# Editing an antibody Fv against a thiamine diphosphokinase

The site posed a problem of mixed chemistry. A loop carrying lysines, a glutamate and an isoleucine ran beside helices bearing aromatic and polar side chains, so a binder had to accommodate charge and hydrocarbon within one small patch. The target was thiamine diphosphokinase from Proteinivorax, possibly a single domain of it. Every structure and binding outcome here was computed, and none was measured.

Target sequence: MIYLFLNGDVPAKSDYYKAQPHKVIAVDGGFNKIPKTLQADILIGDMDSVKKVPIVKTIKHPVEKNQSDLELALEYIFNNHSIKEKIVVFGLTGGRVDHQLFNLFVLREYAKKIDFICETEKEKILVTKGDSLIKNFKGKTFSIFPLEDYQKITIRGAKYPLKEKKINMGDSLTLSNVCIDEELFVYSKGVVAIIINK

Starting Fv: VH: EVQLQESGPGLVKPSETLSLTCTVSGDSISKYLVNWIRQPPGRALEWMGYIDTVGDTSYSLSLRSRITISRDTSKNQYSLRLSSVTAADTAMYYCALESPDTNRIEYWGQGTTVTVSS VL: DIVLTQSPSSLSASVGDRVTITCRASESALLFGKNYLHWFQQKPGKAPKLLIYLASNLQSGVPSRFSGSGSGTDFTLTISSLQPEDFATYYCQQINPDSDTFGQGTKLEIK

Structure prediction before any mutation:
């Protein structure tokens, strides 16, 4: 697993903090958000918002205005690690709203091929396409936020099931559902954010 | 030198479970995505599934409801279970190691034939 | 689902010929600047052998007469001067983050 720390709010506790990631990558001020049990391997972005630690890897300054630091971090990951390695994102939400929105749409472009697991204090967010099987959230509320137009969405194991329902960005039909089974199944033709409240 | 050997019953009755084991020597399977790939007689290679380096599985869509892949890193072995078999599951079965850096399959077993017949 | 279509399905050639086999993907194999497409050789009764990885990289121990090219959806395996030991079936493979796919194969026979 690769852990990616952005500059939003990072949960105080997570089972991921007890694991052994292959790499810990910080983007901008996300460096200051890393829990004490983990250590950054790589820092990408503007050094002005970051306290230095002894990092063996190269630190890049922002040189171009045509890519965000998150995009640079994802390019680094896929140039140096397997496309099948799982990526856990911390600090996606809770910071500046403009960064949150842009970061979500950067993740969408990559999620056409790669799944992202985003952890917050209050939510689990999957940025994904295709089939998703989600466990251990019985009784929890969730929403499916379409990130592309011309979706087909299937939901099983929820209070409001759907079968091959056509949905576009901006549709609210998939807002505020409830997991009623031990396993929640979601299929989406295009990229969605599946947002599950803990 | 990395070597893979498939083992298991060569004959399985219809509706029963096909079960195979891959034994690996020369390197740790924990470094690889460990794959099962099959080939029906005279037909193309078919990817079945893998376990990744962190122990998570991915299965082909057509087999997802019937397949289980598991590993035992202490024995340097991984296994395939395919339930509810039919004659269509008659094939040569290969275990194979996928490198996580380039996602290339460099190491293959010699294969084992499984026939599904009454 | 991703489909790989190889052309031709079979071909006959003489020793010394230049042989070209194509693989067309229904979805692009280009992911983050790399083409996740590999080529394999399979001789009768044997396991597949990796020839080319990431579209154009020659696997260690594979003769330099083998080469791969292409990007996106269209890929080519070339044998510059066919040898008797090259009689085999050739497969392309596309790698995806959660799945893999093989082409239907191309059987190469000696004329």
């Amino acid at each position: 697993m690769i852990y990616l720390f952005l500059n939003g709010d990072v949960p105080a506790k997570s089972d991921y903090y007890k694991a052994q990631p292959h790499k810990v990558i910080a983007v901008d001020g996300g460096f200051n958000k890393i829990p004490k049990t983990l250590q950054a391997d790589i820092l990408i972005g503007d050094m002005d918002s970051v306290k230095k630690v002894p990092i063996v890897k190269t630190i890049k300054h922002p040189v171009e205005k045509n890519q965000s630091d998150l995009e640079l971090a994802l390019e680094y990951i896929f140039n140096n690690h397997s496309i099948k390695e799982k990526i856990v994102v911390f600090g996606l939400t809770g910071g500046r709203v403009d960064h949150q929105l842009f970061n979500l749409f950067v993740l969408r472009e990559y999620a056409k091929k790669i799944d992202f697991i985003c952890e917050t204090e209050k939510e689990k967010i999957l940025v994904t396409k295709g089939d998703s099987l989600i466990k251990n959230f019985k009784g929890k509320t969730f929403s499916i936020f379409p990130l592309e137009d011309y979706q087909k969405i299937t939901i099983r194991g929820a209070k409001y099931p759907l079968k091959e329902k056509k949905i576009n960005m901006g549709d609210s039909l998939t807002l505020s559902n409830v997991c009623i089974d031990e396993e929640l199944f979601v299929y989406s033709k295009g990229v969605v954010a599946i947002i599950i409240n803990k | 030198e990395v070597q893979l050997q498939e083992s298991g019953p060569g004959l399985v009755k219809p509706s029963e479970t096909l079960s195979l084991t891959c034994t690996v020597s020369g390197d740790s399977i924990s470094k690889y995505l460990v794959n099962w790939i099959r080939q029906p007689p005279g037909r193309a290679l078919e990817w079945m599934g893998y376990i990744d380096t962190v122990g998570d599985t991915s299965y082909s869509l057509s087999l997802r409801s019937r397949i289980t892949i598991s590993r035992d890193t202490s024995k340097n072995q991984y296994s395939l279970r395919l339930s509810s078999v039919t004659a269509a599951d008659t094939a040569m079965y290969y275990c194979a190691l996928e490198s996580p850096d380039t996602n290339r399959i460099e190491y293959w077993g010699q294969g084992t034939t499984v026939t599904v017949s009454s | 689902d991703i489909v790989l279509t190889q052309s031709p399905s079979s071909l006959s050639a003489s020793v010394g010929d230049r042989v070209t086999i194509t693989c067309r993907a229904s979805e692009s194999a280009l992911l983050f600047g790399k083409n996740y497409l590999h080529w394999f050789q399979q001789k009768p009764g044997k396991a597949p052998k990796l020839l080319i990885y990431l579209a154009s990289n020659l696997q260690s121990g594979v003769p330099s007469r083998f080469s791969g090219s292409g990007s996106g959806t269209d890929f080519t395996l070339t044998i510059s001067s066919l040898q008797p030991e090259d009689f085999a079936t050739y497969y392309c493979q596309q790698i995806n983050p959660d799945s893999d796919t093989f082409g239907q194969g191309t059987k190469l026979e000696i004329k």

Binder residues are marked VH or VL and numbered sequentially along each chain, not by an antibody scheme. All other residues belong to the target. Each edit was made on the best design so far, called the template, and compared with it.

At the start, VH Leu33, VH Tyr50, VH Glu98 and VL Asp100 surrounded Lys84 in the target loop, while VH Asp52 and VH Asp56 paired with Lys86. CDR-L1 reached the helical residues Phe78, Asn79, Tyr110 and Lys113.

## Trial 1: VL Leu31Trp

With VL Leu31Trp, the binder was predicted to bind less readily. Both side chains lay against Ile83 and Lys113, but with tryptophan present, the neighbouring VL Phe32 lost touch with Ile114. The bulky indole may have displaced that neighbour while finding no new partner itself.

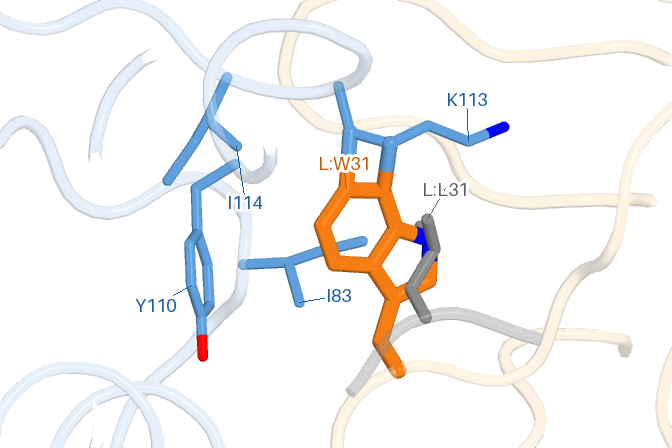
VL Leu31Trp with Ile83, Tyr110, Lys113 and Ile114; in the close-ups, old side chains are gray, new ones orange and target residues blue. Throughout, dashed lines are the polar contacts of just the one model drawn; some don't hold up in repeat predictions, and the text doesn't count them.

## Trial 2: VL Ser99Thr

The binder carrying VL Ser99Thr matched the template in predicted binding. This CDR-L3 serine only grazed Lys84, and threonine made no lasting contact, so the added methyl group apparently had nothing to engage.

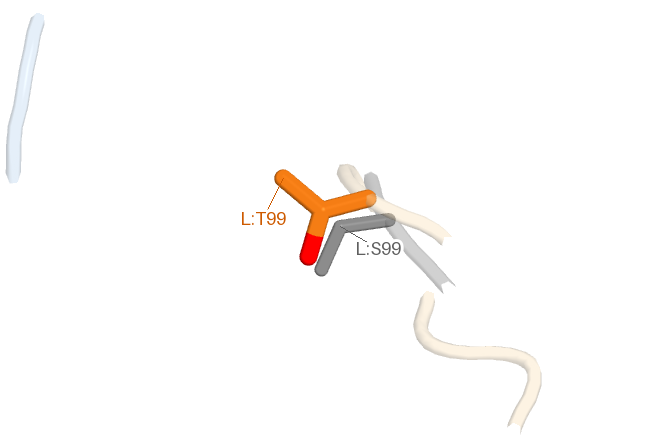
VL Ser99Thr, with no target residue near enough to draw.

## Trial 3: VH Val54Ile

VH Val54Ile brought no computed change from the template. Valine in CDR-H2 had brushed Met1, whereas the longer isoleucine rested on Met1 and Lys86. The extra contact gave no evident benefit, and valine stayed.

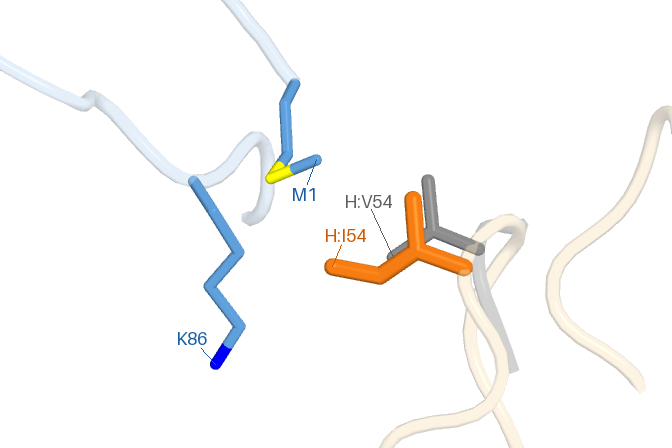
VH Val54Ile beside target Met1 and Lys86.

## Trial 4: VH Glu98Leu

VH Glu98Leu was predicted to enhance binding. The CDR-H3 glutamate had both lain against Lys84 and formed a salt bridge with it; leucine kept only the packing. Lys84 gained hydrogen bonds to the backbone of VL Asn96 and VL Ser99, and VH Asn103 settled against Ser82.

Lysine is a hydrocarbon stem with a charged tip. Leucine plausibly suited the stem while leaving the tip to CDR-L3, and it may have spared the cost of burying a carboxylate. This design became the template.

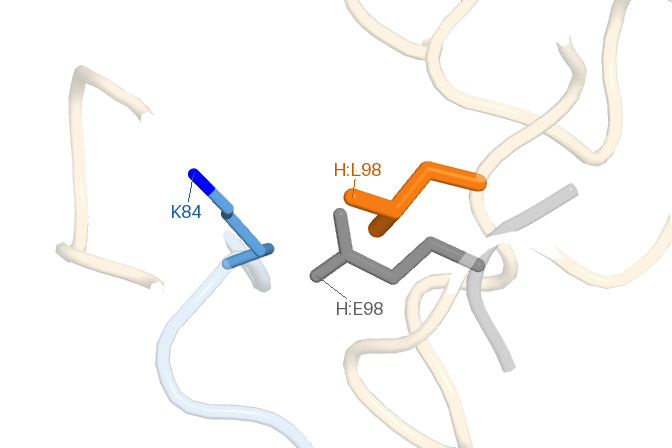
VH Glu98Leu beside target Lys84.

## Trial 5: VL Pro97Leu

After VL Pro97Leu, the binder was expected to bind far less readily. Leucine retained proline's contacts with Ile83 and Ile114 and added Lys113, but VH Leu98 came away from Lys84. Proline restricts backbone shape, so its ring may have held CDR-L3 in a form that seated the target loop.

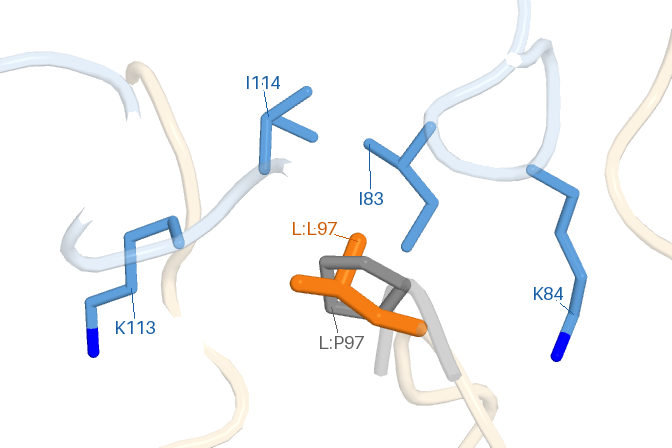
VL Pro97Leu with target Ile83, Lys84, Lys113 and Ile114.

## Trial 6: VL Asp100Glu

Carrying VL Asp100Glu, the binder equalled the template in modelled binding. Aspartate had formed a salt bridge with Lys84, while the longer glutamate simply lay against it. That ion pair seemed dispensable, at least with an acid still nearby. The edit was not kept.

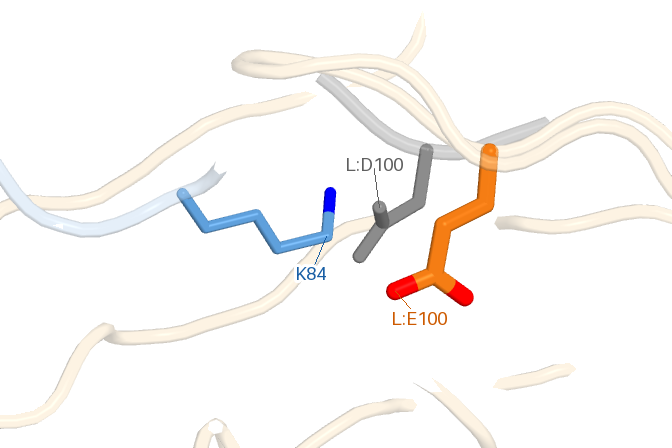
VL Asp100Glu beside target Lys84.

## Trial 7: VH Leu33Gln

VH Leu33Gln was a large predicted regression. Either residue at this CDR-H1 position touched Lys84, so the contacts alone did not explain the drop. A polar amide was probably a poor substitute for hydrocarbon along the lysine stem.

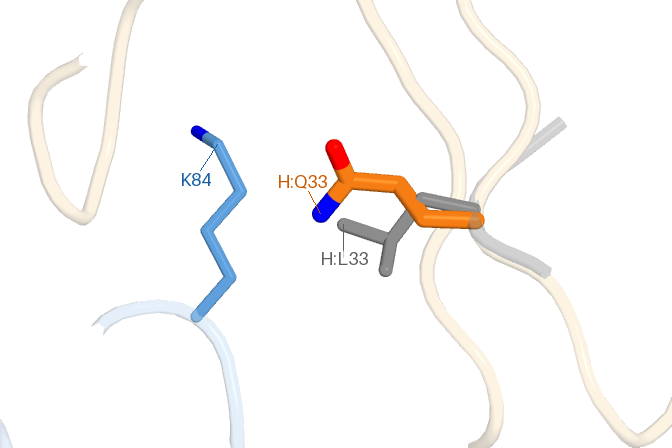
VH Leu33Gln beside target Lys84.

## Trial 8: VH Asp52Glu

VH Asp52Glu did nothing appreciable to predicted binding. The salt bridge to Lys86 gave way to packing on Met1 and a hydrogen bond to its backbone. VH Thr53 also bonded to that backbone, VH Asp56 met Met1, and VH Val54 reached Ala19. CDR-H2 appeared to have traded one arrangement for a comparable one, and aspartate stayed.

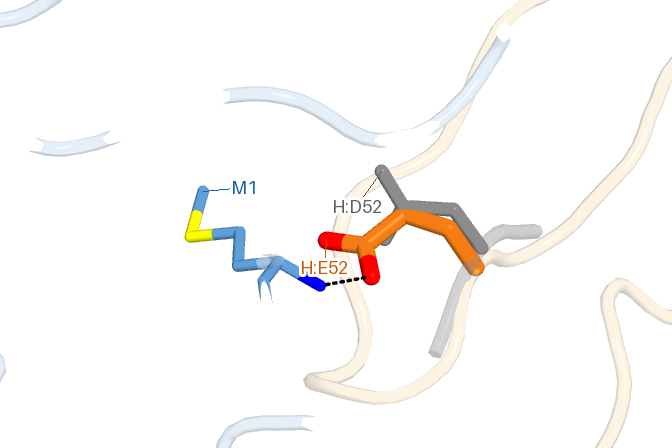
VH Asp52Glu near target Met1, with the old binder superimposed on the new pose.

## Trial 9: VH Val34Leu

With VH Val34Leu, the binder was predicted to bind as before. Neither side chain at this CDR-H1 position held a contact with the target, consistent with a conservative swap outside the binding surface.

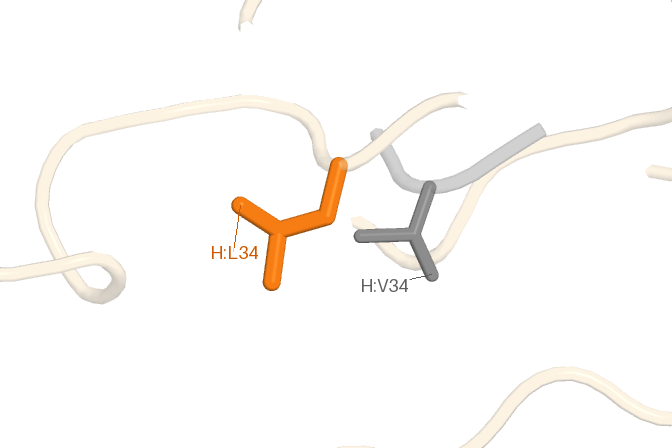
VH Val34Leu, with no target residue within drawing range.

## Trial 10: VH Pro100Leu

The binder carrying VH Pro100Leu outperformed the template in predicted binding. In the template, this CDR-H3 proline had touched only Glu85. Leucine lay against both Glu85 and Ser82 and made a backbone-to-backbone hydrogen bond with Ser82, while VH Asp101 gained a hydrogen bond to His81.

Unlike proline, leucine has a backbone NH and permits more backbone shapes. Those properties, or its longer reach, may have fitted CDR-H3 more closely to the target loop. The edit joined VH Glu98Leu in the template.

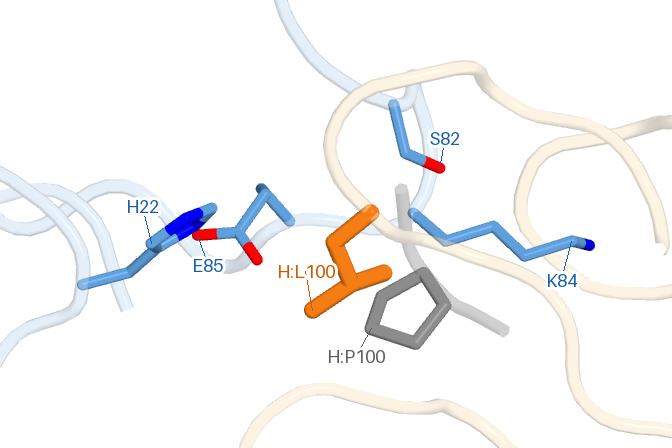
VH Pro100Leu with target His22, Ser82, Lys84 and Glu85.

## Trial 11: VL Asn96Met

VL Asn96Met produced no computed change. Both residues bonded to Lys84 through their backbone, an interaction that methionine could supply as well as asparagine. The template was retained.

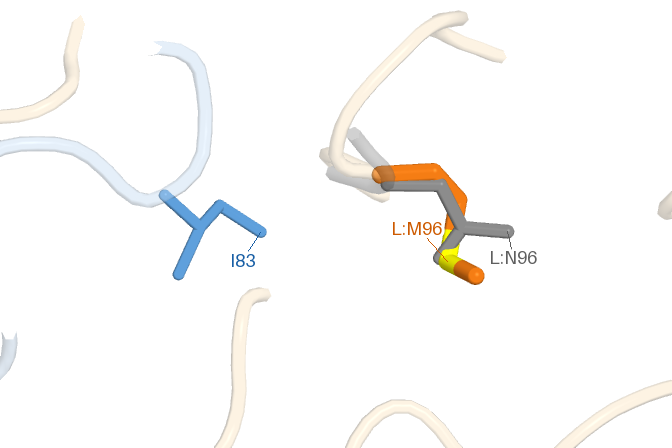
VL Asn96Met near target Ile83.

## Trial 12: VL Phe32Leu

VL Phe32Leu was predicted to reduce binding. Phenylalanine had spanned Phe78, Tyr110, Lys113 and Ile114, but leucine reached only Phe78 and Tyr110. The hydrogen bond from VH Asp101 to His81 also disappeared. The smaller side chain seemed unable to fill this largely nonpolar patch.

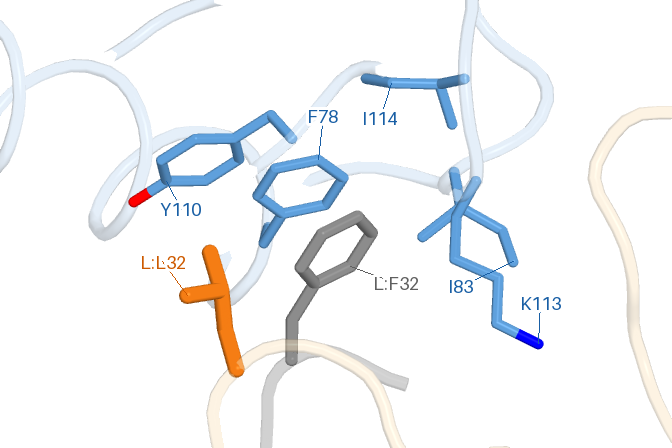
VL Phe32Leu with target Phe78, Ile83, Tyr110, Lys113 and Ile114.

## Trial 13: VL Asn96Arg

Given VL Asn96Arg, the binder was expected to bind about as readily as the template. The backbone hydrogen bond to Lys84 survived. A positive charge was tolerated even near this lysine-rich loop, perhaps because the flexible side chain could point away. The edit was not carried forward.

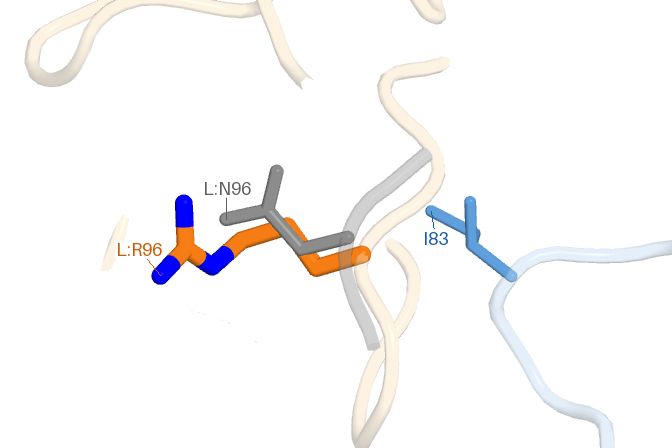
VL Asn96Arg near target Ile83.

## Trial 14: VL Lys34Tyr

With VL Lys34Tyr, the binder surpassed the template in modelled binding. The CDR-L1 lysine had touched Asn79 and bonded to the backbone of Phe78 and Asn79. Tyrosine hydrogen-bonded to Asn79 and lay against both Asn79 and His81.

CDR-H3 rearranged too. VH Leu100 reached His22, and VH Asn103 met His81 and bonded to the Asn80 backbone. Both gave up their hydrogen bonds to Ser82, and VH Asp101 lost its bond to His81. An aromatic ring with a polar tip plausibly suited this histidine and asparagine surface, though its effect could not be separated from the rearrangement. This design became the template.

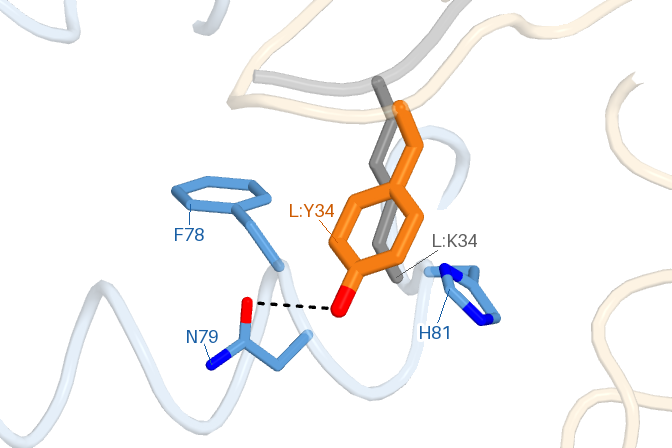
VL Lys34Tyr with target Phe78, Asn79 and His81.

## Trial 15: VL Asn96Ile

VL Asn96Ile was a predicted regression from the template. The backbone bond to Lys84 persisted, but VH Leu100 left His22 and VH Asn103 lost its bond to Asn80. Since methionine and arginine had been tolerated, branching next to the backbone was a possible cause. Those edits had been made on an earlier template, however, so the comparison was imperfect.

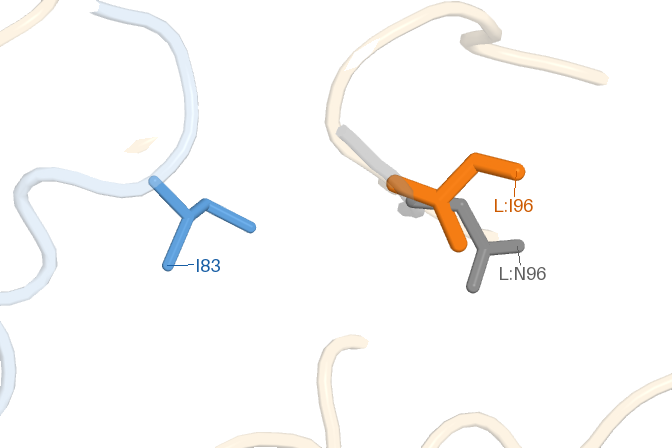
VL Asn96Ile near target Ile83.

## Trial 16: VL Phe32Tyr

VL Phe32Tyr was predicted to reduce binding sharply. Tyrosine kept the contacts with Phe78, Tyr110, Lys113 and Ile114 and added a hydrogen bond to the Tyr110 backbone. It lost Ile83, however, and VH Asn103 again released Asn80. Accommodating the hydroxyl may have shifted the ring, at a cost the new bond did not repay.

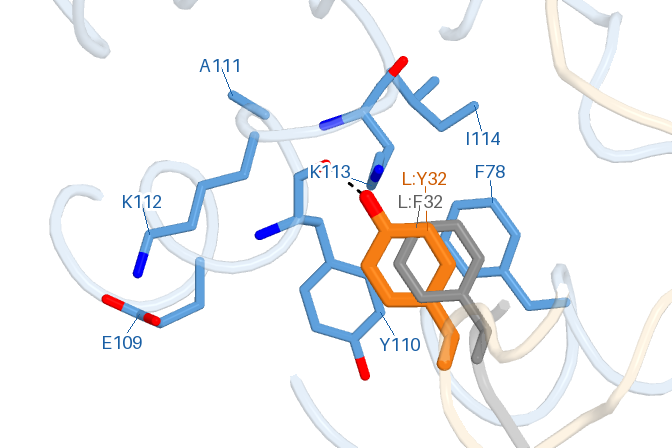
VL Phe32Tyr with target Phe78 and the stretch from Glu109 to Ile114.

## Trial 17: VL Phe32Met

With VL Phe32Met, the binder was computed to bind far less readily. Methionine held Phe78 and Tyr110 but gave up Ile83, Lys113 and Ile114. VL Tyr34 and VL Tyr36 left His81, and VH Asn103 lost its bond to Asn80.

New contacts formed between VH Asn103 and Ser82, VL Tyr36 and the Phe78 backbone, and VL Pro97 and Ile83, but did not compensate. As with leucine, hydrophobicity without the flat ring seemed insufficient.

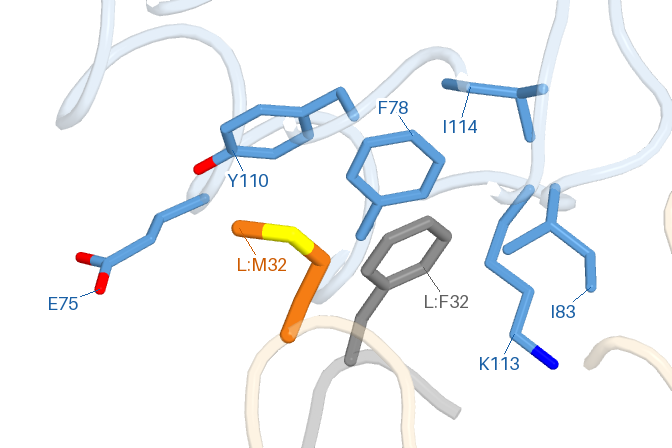
VL Phe32Met with target Glu75, Phe78, Ile83, Tyr110, Lys113 and Ile114.

## The resulting design

The best design was that of trial 14, combining VH Glu98Leu, VH Pro100Leu and VL Lys34Tyr. It was predicted to bind far better than the starting Fv, and its interface was modelled with confidence.

Final Fv: VH: EVQLQESGPGLVKPSETLSLTCTVSGDSISKYLVNWIRQPPGRALEWMGYIDTVGDTSYSLSLRSRITISRDTSKNQYSLRLSSVTAADTAMYYCALLSLDTNRIEYWGQGTTVTVSS VL: DIVLTQSPSSLSASVGDRVTITCRASESALLFGYNYLHWFQQKPGKAPKLLIYLASNLQSGVPSRFSGSGSGTDFTLTISSLQPEDFATYYCQQINPDSDTFGQGTKLEIK

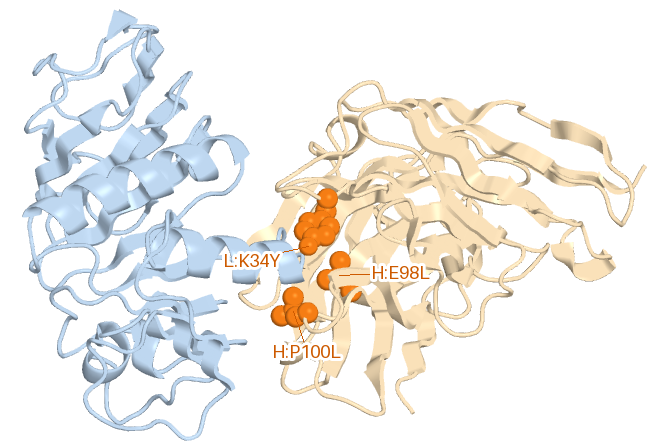
The whole final complex, with the target pale blue, the binder pale orange and side chains that differ from the start as orange spheres.

## What the predictions favored

Target Lys84 and the patch formed by Phe78, Ile83, Tyr110, Lys113 and Ile114 appeared to carry the interface. Around Lys84, the predictions favored nonpolar leucines at VH 33 and VH 98, alongside VH Tyr50, with CDR-L3 backbone available for hydrogen bonding. On the patch, they favored phenylalanine at VL 32, supported by leucine at VL 31 and proline at VL 97. They also preferred tyrosine to lysine at VL 34, against Asn79 and His81, and leucine to proline at VH 100, against His22 and Glu85.

The changes to avoid were polar side chains beside the Lys84 stem, a hydroxyl or a nonaromatic replacement at VL 32, tryptophan at VL 31, leucine at VL 97 and isoleucine at VL 96. Conservative swaps at VH 34, VH 52, VH 54, VL 99 and VL 100 made little predicted difference. Overall, well-fitted nonpolar and aromatic surfaces seemed to matter more than any individual salt bridge tested.